Engineer: The target is a DUF3037 domain-containing protein, with this sequence: MTTATPSLLGFDYALLRAVPRVDRSERINVGALLYCPGADFLGAAIHVDADRLRALDPDIDIEMVTAALDTIRAVCAGGPEGGPAGSGTRGARFGWLTAPRSTVIQTSPVHGGLTTDPAAELKRLMGRLVH

The starting design is a minibinder: EEVLVRRMRDGVRVLVAVVDENGDILRQTDSVRLDPDGRPVTVEATSEAGDSITVTVTYDADADRAIVEAGGEVWSAPVKDSIINPVRATKQ

Co-folded model of the target and the binder:
């Protein structure tokens, strides 16, 4: 009965990083993406600390950062608001979201782990690595 | 204790978890790149408390198997179909 153990599933994740000045290579974690195909899960969590961003670049346009993150959230969720990138499978969308870019929002390298609950895992990663 | 092995979607990295008899993770590694020539690769498997052990992974490319040494014990696992679900390794 309770001897059944929830299955451990493989997941991939990447951090979302704000890079206010690409030429200075300074960055702050502002979110995470998590893809768990065994649970049919692709999720994003975002937390922007404007004071930390302004400490790196006093002239930073927080609304531009927020708009870029909203696009990422829309692609992650899928559907027409994500544009052509939002129309693919969860795996294809994760691949698109984690592709290298020279923009104000960049992703970390893809990391992996095992979990029984990808939504809870995303929250845990946010607490450890973003907040 | 049991050992689980998972291949990353890039097909060249694996990660290793050590689990107890209930399936709870005791320690796990970051991903490590398999050496296609079969040279051993080392990585640390760390618990939530920060305790770690060294894990050595050797890849048998002909059989598509990972050979894992941890804690003085040796396991092996097929890794062909381990991208979505981890595979339980067999103790040697």
């Amino acid at each position: 009965m309770t001897t059944a153990t929830p299955s451990l599933l493989g997941f991939d994740y990447a951090l979302l990083r704000a890079v206010p000045r690409v030429d200075r290579s300074e960055r702050i974690n502002v979110g995470a993406l998590l893809y768990c195909p065994g649970a049919d899960f692709l999720g994003a969590a975002i937390h922007v600390d404007a004071d930390r961003l302004r400490a790196l670049d006093p002239d930073i346009d927080i609304e531009m950062v927020t708009a870029a993150l909203d696009t990422i959230r829309a692609v992650c969720a899928g559907g027409p608001e994500g544009g052509p990138a939002g129309s693919g499978t969860r795996g294809a969308r994760f691949g698109w979201l984690t592709a290298p870019r020279s923009t104000v929002i960049q992703t970390s390298p893809v990391h992996g782990g095992l979990t029984t609950d990808p939504a809870a895992e995303l929250k845990r990663l946010m607490g450890r690595l973003v907040h | 204790e049991e050992v689980l092995v998972r291949r990353m979607r890039d097909g060249v990295r694996v990660l290793v978890a050590v689990v107890d008899e209930n399936g709870d993770i005791l320690r796990q590694t970051d991903s490590v790149r398999l050496d296609p020539d079969g040279r051993p690769v080392t990585v640390e498997a760390t618990s939530e408390a920060g305790d770690s052990i060294t894990v050595t992974v050797t890849y048998d490319a002909d059989a598509d198997r990972a050979i894992v040494e941890a804690g003085g014990e040796v396991w092996s696992a097929p890794v062909k179909d381990s991208i979505i679900n981890p595979v339980r390794a067999t103790k040697q």

Every structure and binding outcome here comes from computation rather than experiment.

Would you keep the Arg6Asn variant or drop it?

Analyst: Drop it; predicted binding suffers badly. In the binder's first strand, Arg6 forms a salt bridge with target Asp12, hydrogen-bonds to the backbone of Phe11 and lies against Gly10 and Leu114. Asparagine is short and neutral, so it probably cannot span those partners. The variant has no reliable docked arrangement.

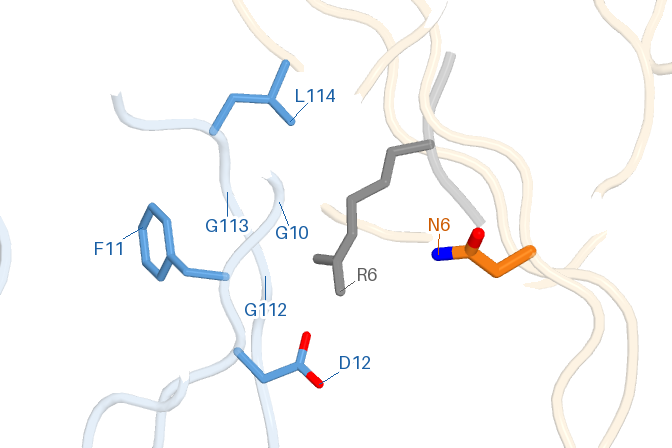
Arg6Asn overlaid on the earlier pose near target Phe11 and Asp12, with the old side chain gray, the new one orange and target residues blue. In every panel, a dashed line is a polar contact in that particular model; only those that persist from model to model count as bonds in the text.

Engineer: Should Met8Phe/Leu15Glu be considered a gain-of-binding variant?

Analyst: No, it is predicted to lose a great deal of binding. The binder's loop residue Met8 rests on target His111 and Gly112, while Leu15, in its second strand, covers Gly112, Gly113 and Leu114. A rigid ring might crowd that stretch, or a charge might be costly to bury there. With no dependable pose, I can't separate the two.

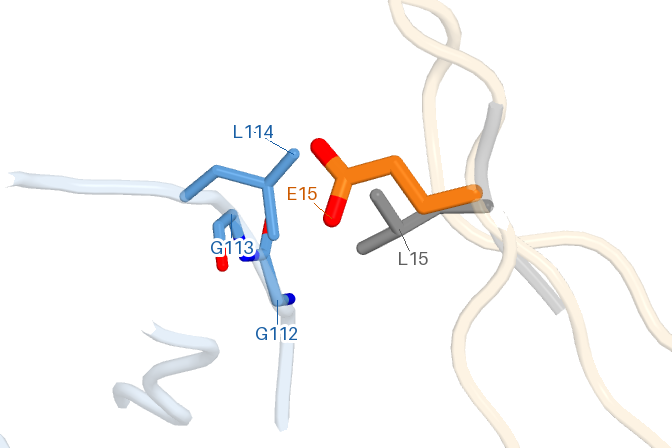
Leu15Glu overlaid on the earlier pose beside target Gly112, Gly113 and Leu114.

Engineer: What's the binding verdict on Arg6Lys?

Analyst: Unfavorable: much weaker predicted binding, and the placement becomes uncertain. Lysine keeps the positive charge, so charge alone seems insufficient. Arginine's flat guanidinium group donates hydrogen bonds in several directions, which may let it engage target Asp12 and the Phe11 backbone together.

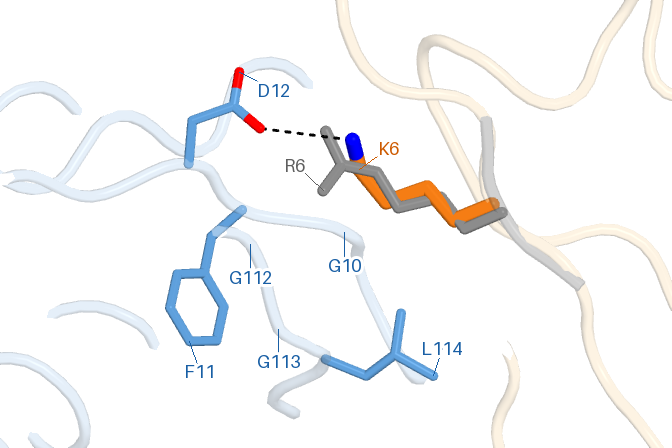
Arg6Lys with target Gly10, Phe11, Asp12 and Leu114.

Engineer: Does Val19Asn compromise recognition of the target?

Analyst: Yes, predicted recognition is severely compromised, with no convincing pose. Val19, in the binder's second strand, only grazes target Leu8, so its contacts explain little. Valine suits strands better than asparagine does, and the cost may lie in the binder's own fold.

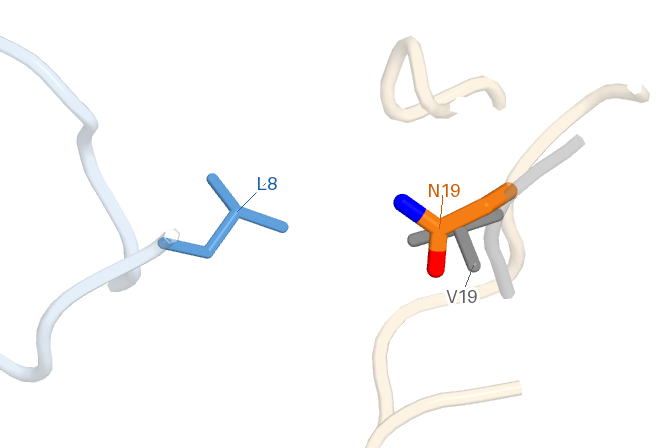
Val19Asn overlaid on the earlier pose near target Leu8.

Engineer: Is the Arg6Leu variant a poorer binder than the reference, meaning the best design so far?

Analyst: Yes, a poorer one in the prediction, though the drop is smaller than with asparagine or lysine. Leucine could offer nonpolar surface to target Gly10 and Leu114, but it cannot reproduce arginine's bonds to Phe11 and Asp12. Where it would actually sit is unresolved.

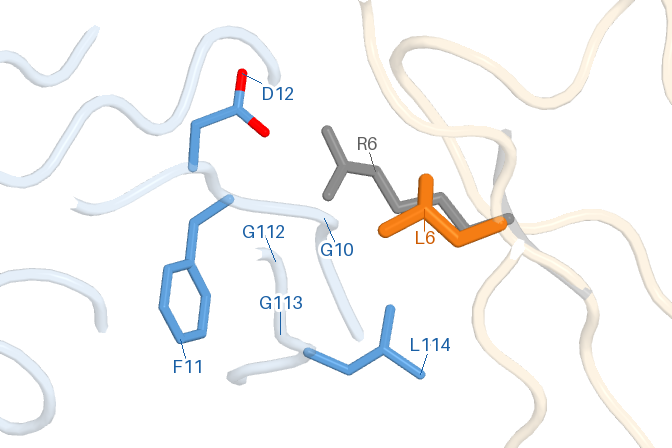
Arg6Leu with target Gly10, Phe11, Asp12 and Leu114.

Engineer: Is the Gln28Tyr variant worse at binding the target than the reference?

Analyst: Yes, it is predicted to be far worse. Gln28, in the binder's third strand, just brushes target Gly113 and Leu114. There may be no room for an aromatic ring at that edge, but without a trustworthy pose this is a guess.

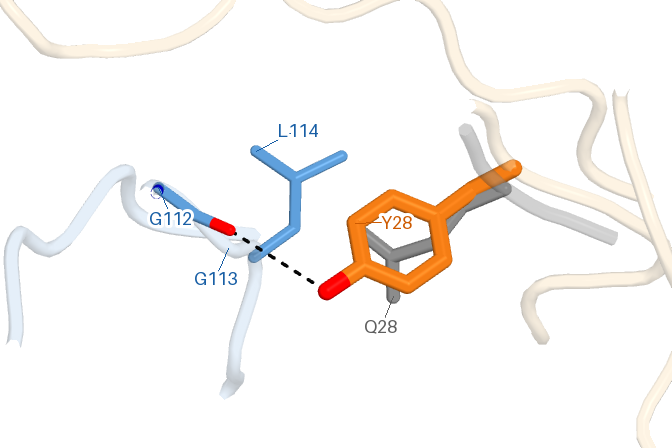
Gln28Tyr beside target Gly112, Gly113 and Leu114.

Engineer: Would you keep Arg6Tyr/Gln28Ala or drop it?

Analyst: Drop it; computed binding falls sharply and no clear docking emerges. Tyrosine cannot form a salt bridge with target Asp12, and alanine trims away a side chain that lightly touches Gly113 and Leu114. Losing Arg6 could be enough, given the other replacements there, but alanine's share is unknown.

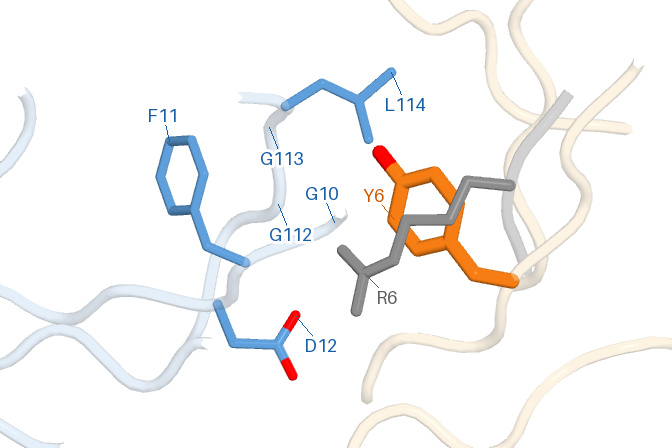
Arg6Tyr with target Gly10, Phe11, Asp12 and Leu114.

Engineer: Does Met8Glu/Pro86Val count as a gain-of-binding variant?

Analyst: No, the predicted loss is large, and the complex is poorly defined. Glutamate puts a charge where binder Met8 meets target His111 and Gly112. Valine replaces a loop proline that nestles against target Leu8, Leu9 and Leu114, and whose ring probably stiffens that loop. Either mutation could be responsible, so the starting design remains the reference.

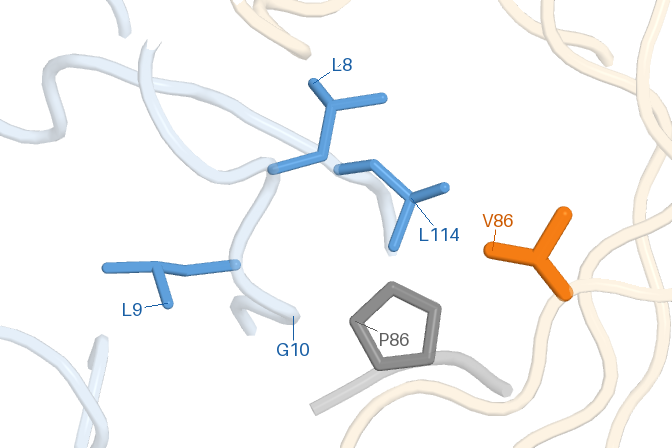
Pro86Val overlaid on the earlier pose near target Leu8, Leu9, Gly10 and Leu114.

Engineer: What's the verdict on Leu15Asn?

Analyst: Favorable: stronger predicted binding. Asn15 gives up leucine's contact with target Leu114, but stays against Gly112 and Gly113 and hydrogen-bonds to their backbone. Glycines leave the main chain accessible, which likely suits a small, neutral amide better than a purely nonpolar side chain.

Nearby, binder Arg6 now packs against target Phe11, Met8 reaches Val110, and the backbone of Arg9 bonds to Asp12. This becomes the reference.

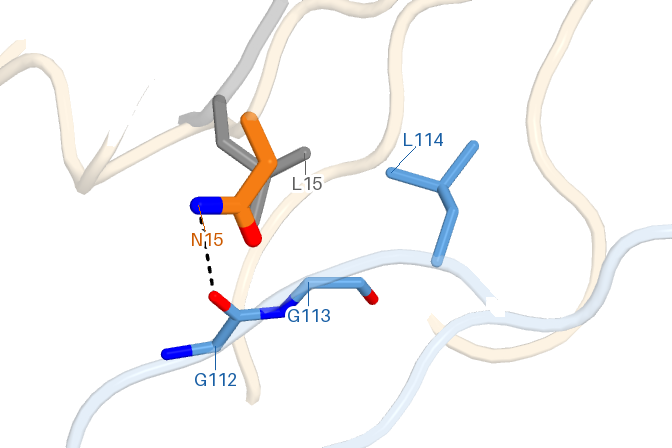
Leu15Asn beside target Gly112, Gly113 and Leu114.

Engineer: Does adding Leu4Tyr compromise recognition?

Analyst: No, predicted recognition improves, and the mutation carries forward. In the binder's first strand, Leu4 touches target Leu8 and Leu114, whereas tyrosine touches only Leu8. Elsewhere, binder Glu48 gains a salt bridge with Arg124 in a target helix, and the Arg9 backbone loses its bond to target Asp12. The ring may cover Leu8 better, or the new ion pair may help; the local contacts alone don't explain the gain.

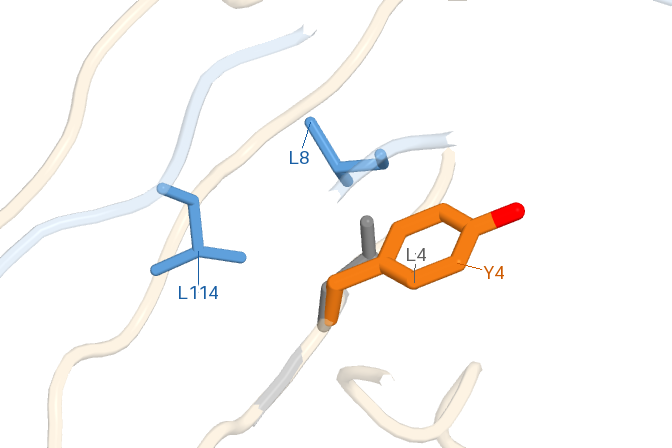
Leu4Tyr with target Leu8 and Leu114.

Engineer: Is Arg9Leu/Ser76Thr a poorer binder than that reference?

Analyst: No, it is predicted to be a better one. In the reference, the binder's loop residue Arg9 lies against target Tyr35 and Asp12, forming a salt bridge with the latter. Leucine gives up the bridge but keeps both neighbors, reaches Phe94 and restores the backbone hydrogen bond to Asp12. Binder Met8 also gains contact with Asp12.

Position 76, in the binder's seventh strand, makes no lasting target contact with either side chain. A nonpolar residue settling against aromatic rings is the plausible explanation, though leucine is not tested alone. Both mutations join the reference.

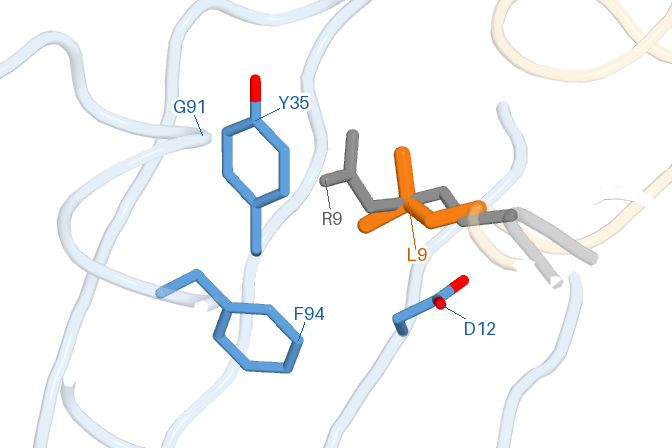
Arg9Leu with target Asp12, Tyr35, Gly91 and Phe94.

Engineer: Is Ile25Val/Arg88Ala worse at binding than the reference?

Analyst: Yes, far worse by prediction, with no settled pose. Both positions lie in binder loops. Ile25 presses against target Leu8 and Leu114, and the shorter valine may leave a gap. Arg88 has no persistent target contact, but its removal could matter indirectly.

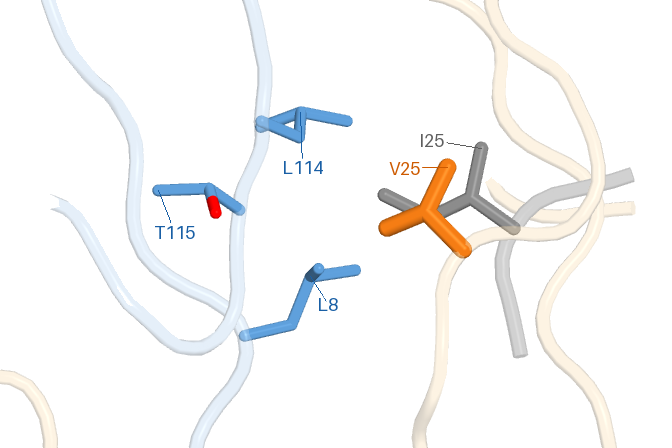
Ile25Val near target Leu8, Leu114 and Thr115.

Engineer: Keep or drop Arg6Met/Ile25Leu?

Analyst: Drop it; predicted binding suffers heavily. Met6 still touches target Gly10 and Leu114, but loses the Asp12 salt bridge and both the packing and hydrogen bond with Phe11. Leu25 only skims target Leu8 and Leu114, suggesting that isoleucine's shape matters.

Binder Asn15 also lets go of target Gly113, and Met8 of Asp12. New contacts, including binder Ser31 bonding to the target's Gly112 backbone, evidently don't compensate. Both mutated sites lose contact, so neither takes sole blame.

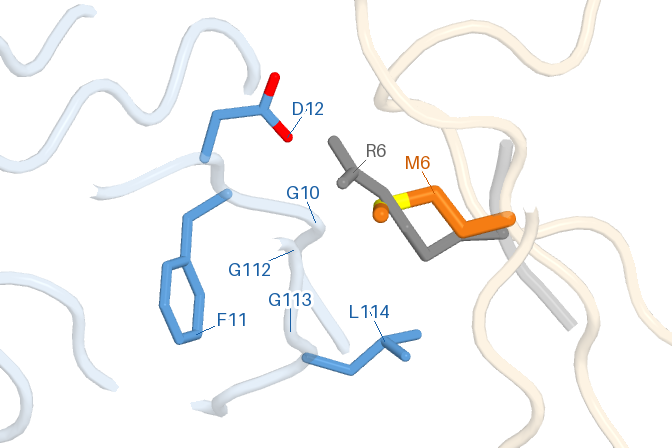
Arg6Met with target Gly10, Phe11, Asp12 and Leu114.

Engineer: Should Glu1Met be considered a gain-of-binding variant?

Analyst: No, it loses much of its predicted binding. Neither side chain at the binder's N-terminus holds on to the target, yet the pose shifts. Binder Arg6 loses its hydrogen bond to target Phe11 and its contact with Leu114, and Met8 leaves Asp12. Meanwhile binder Tyr4 gains target Leu114, and Asp30 bonds to the Gly112 backbone. Loosening Arg6 fits the loss, but the contacts don't reveal why this mutation moves the binder.

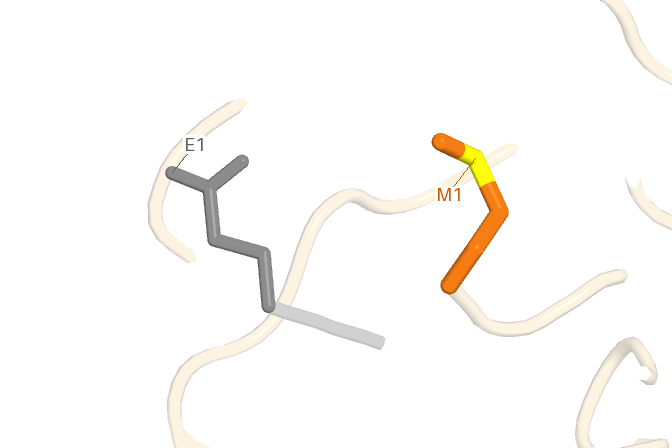
Glu1Met with the old binder overlaid on the new pose and no target residue close enough to draw.

Engineer: What's the binding verdict on Ile84Asp?

Analyst: Indifferent: no real change is predicted. The binder's loop residue Ile84 touches target Pro37 and makes a main-chain hydrogen bond with the backbone of Gly10. Aspartate loses that bond but contacts both Pro37 and Gly38, so the changes may offset each other. The reference keeps isoleucine.

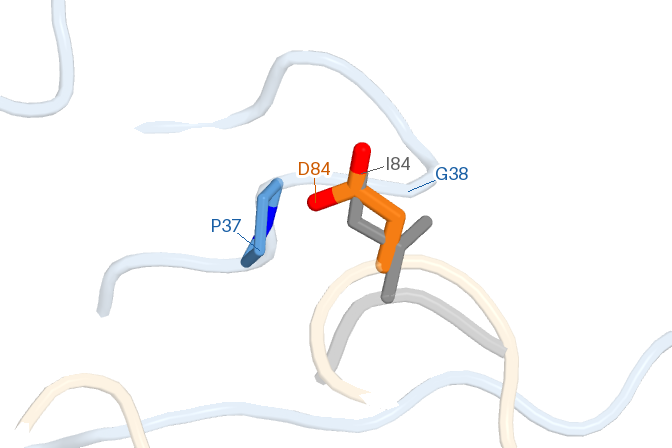
Ile84Asp beside target Pro37 and Gly38.

Engineer: Does Gly71Asp compromise recognition of the target?

Analyst: No, predicted recognition is essentially unaffected. This binder loop position makes no sustained target contact as glycine or aspartate, so the added charge presumably faces solvent. The reference stays as it is.

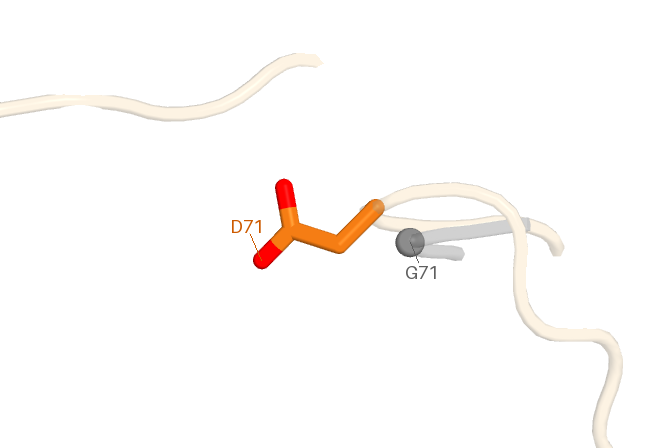
Gly71Asp, with no target residue close enough to draw.

Engineer: Is Arg13Leu/Asn15Phe a poorer binder than the reference?

Analyst: Yes, a much poorer one in the prediction, with no credible placement. The binder's loop residue Arg13 hydrogen-bonds to the backbone of target Val110, as Asn15 does to Gly112 and Gly113. Neither new side chain can make such bonds, and phenylalanine may also crowd the glycines. Their separate effects are unknown.

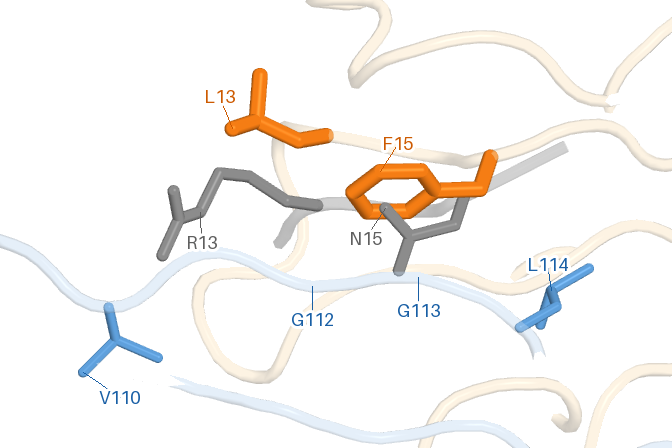
Arg13Leu/Asn15Phe with target Val110, Gly112, Gly113 and Leu114.

Engineer: Which design is best overall?

Analyst: The one carrying Leu4Tyr/Arg9Leu/Leu15Asn/Ser76Thr, which has a confidently modelled interface and is predicted to bind far better than the start. Its sequence is: EEVYVRRMLDGVRVNVAVVDENGDILRQTDSVRLDPDGRPVTVEATSEAGDSITVTVTYDADADRAIVEAGGEVWTAPVKDSIINPVRATKQ

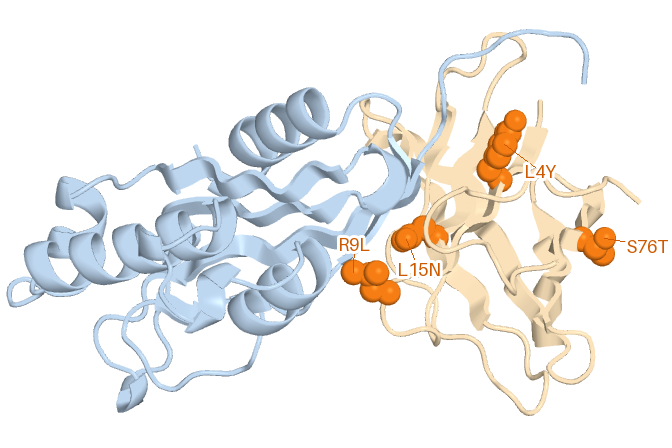
The final complex, with the target pale blue, the binder pale orange and side chains that differ from the start as orange spheres.

Engineer: What does this target want from a binder?

Analyst: The predictions favor arginine at binder position 6, engaging target Asp12 and the Phe11 backbone together. Along the target's Val110 to Leu114 stretch, they favor polar side chains that can bond to the main chain: Asn15 above all, with Arg13 and Gln28. Binder Met8 lies alongside, Asp30 bonds to target His111, and Glu48 pairs with target Arg124 farther away.

The nonpolar patches appear to want closely fitting partners. Binder Tyr4, Ala17, Ile25 and Pro86 together cover target Leu8, Leu9 and Leu114, while binder Leu9 meets target Tyr35 and Phe94. Binder positions 71 and 84 tolerate aspartate without predicted benefit.

The predictions argue against replacing Arg6, even with lysine, and against tyrosine at binder position 28. Glutamate or phenylalanine at 8 or 15, and changes to Ile25 or Pro86, also look risky, although that evidence comes only from paired mutations. Little contact is no guarantee of a free position, since mutations at binder Glu1 and Val19 both sharply weaken predicted binding.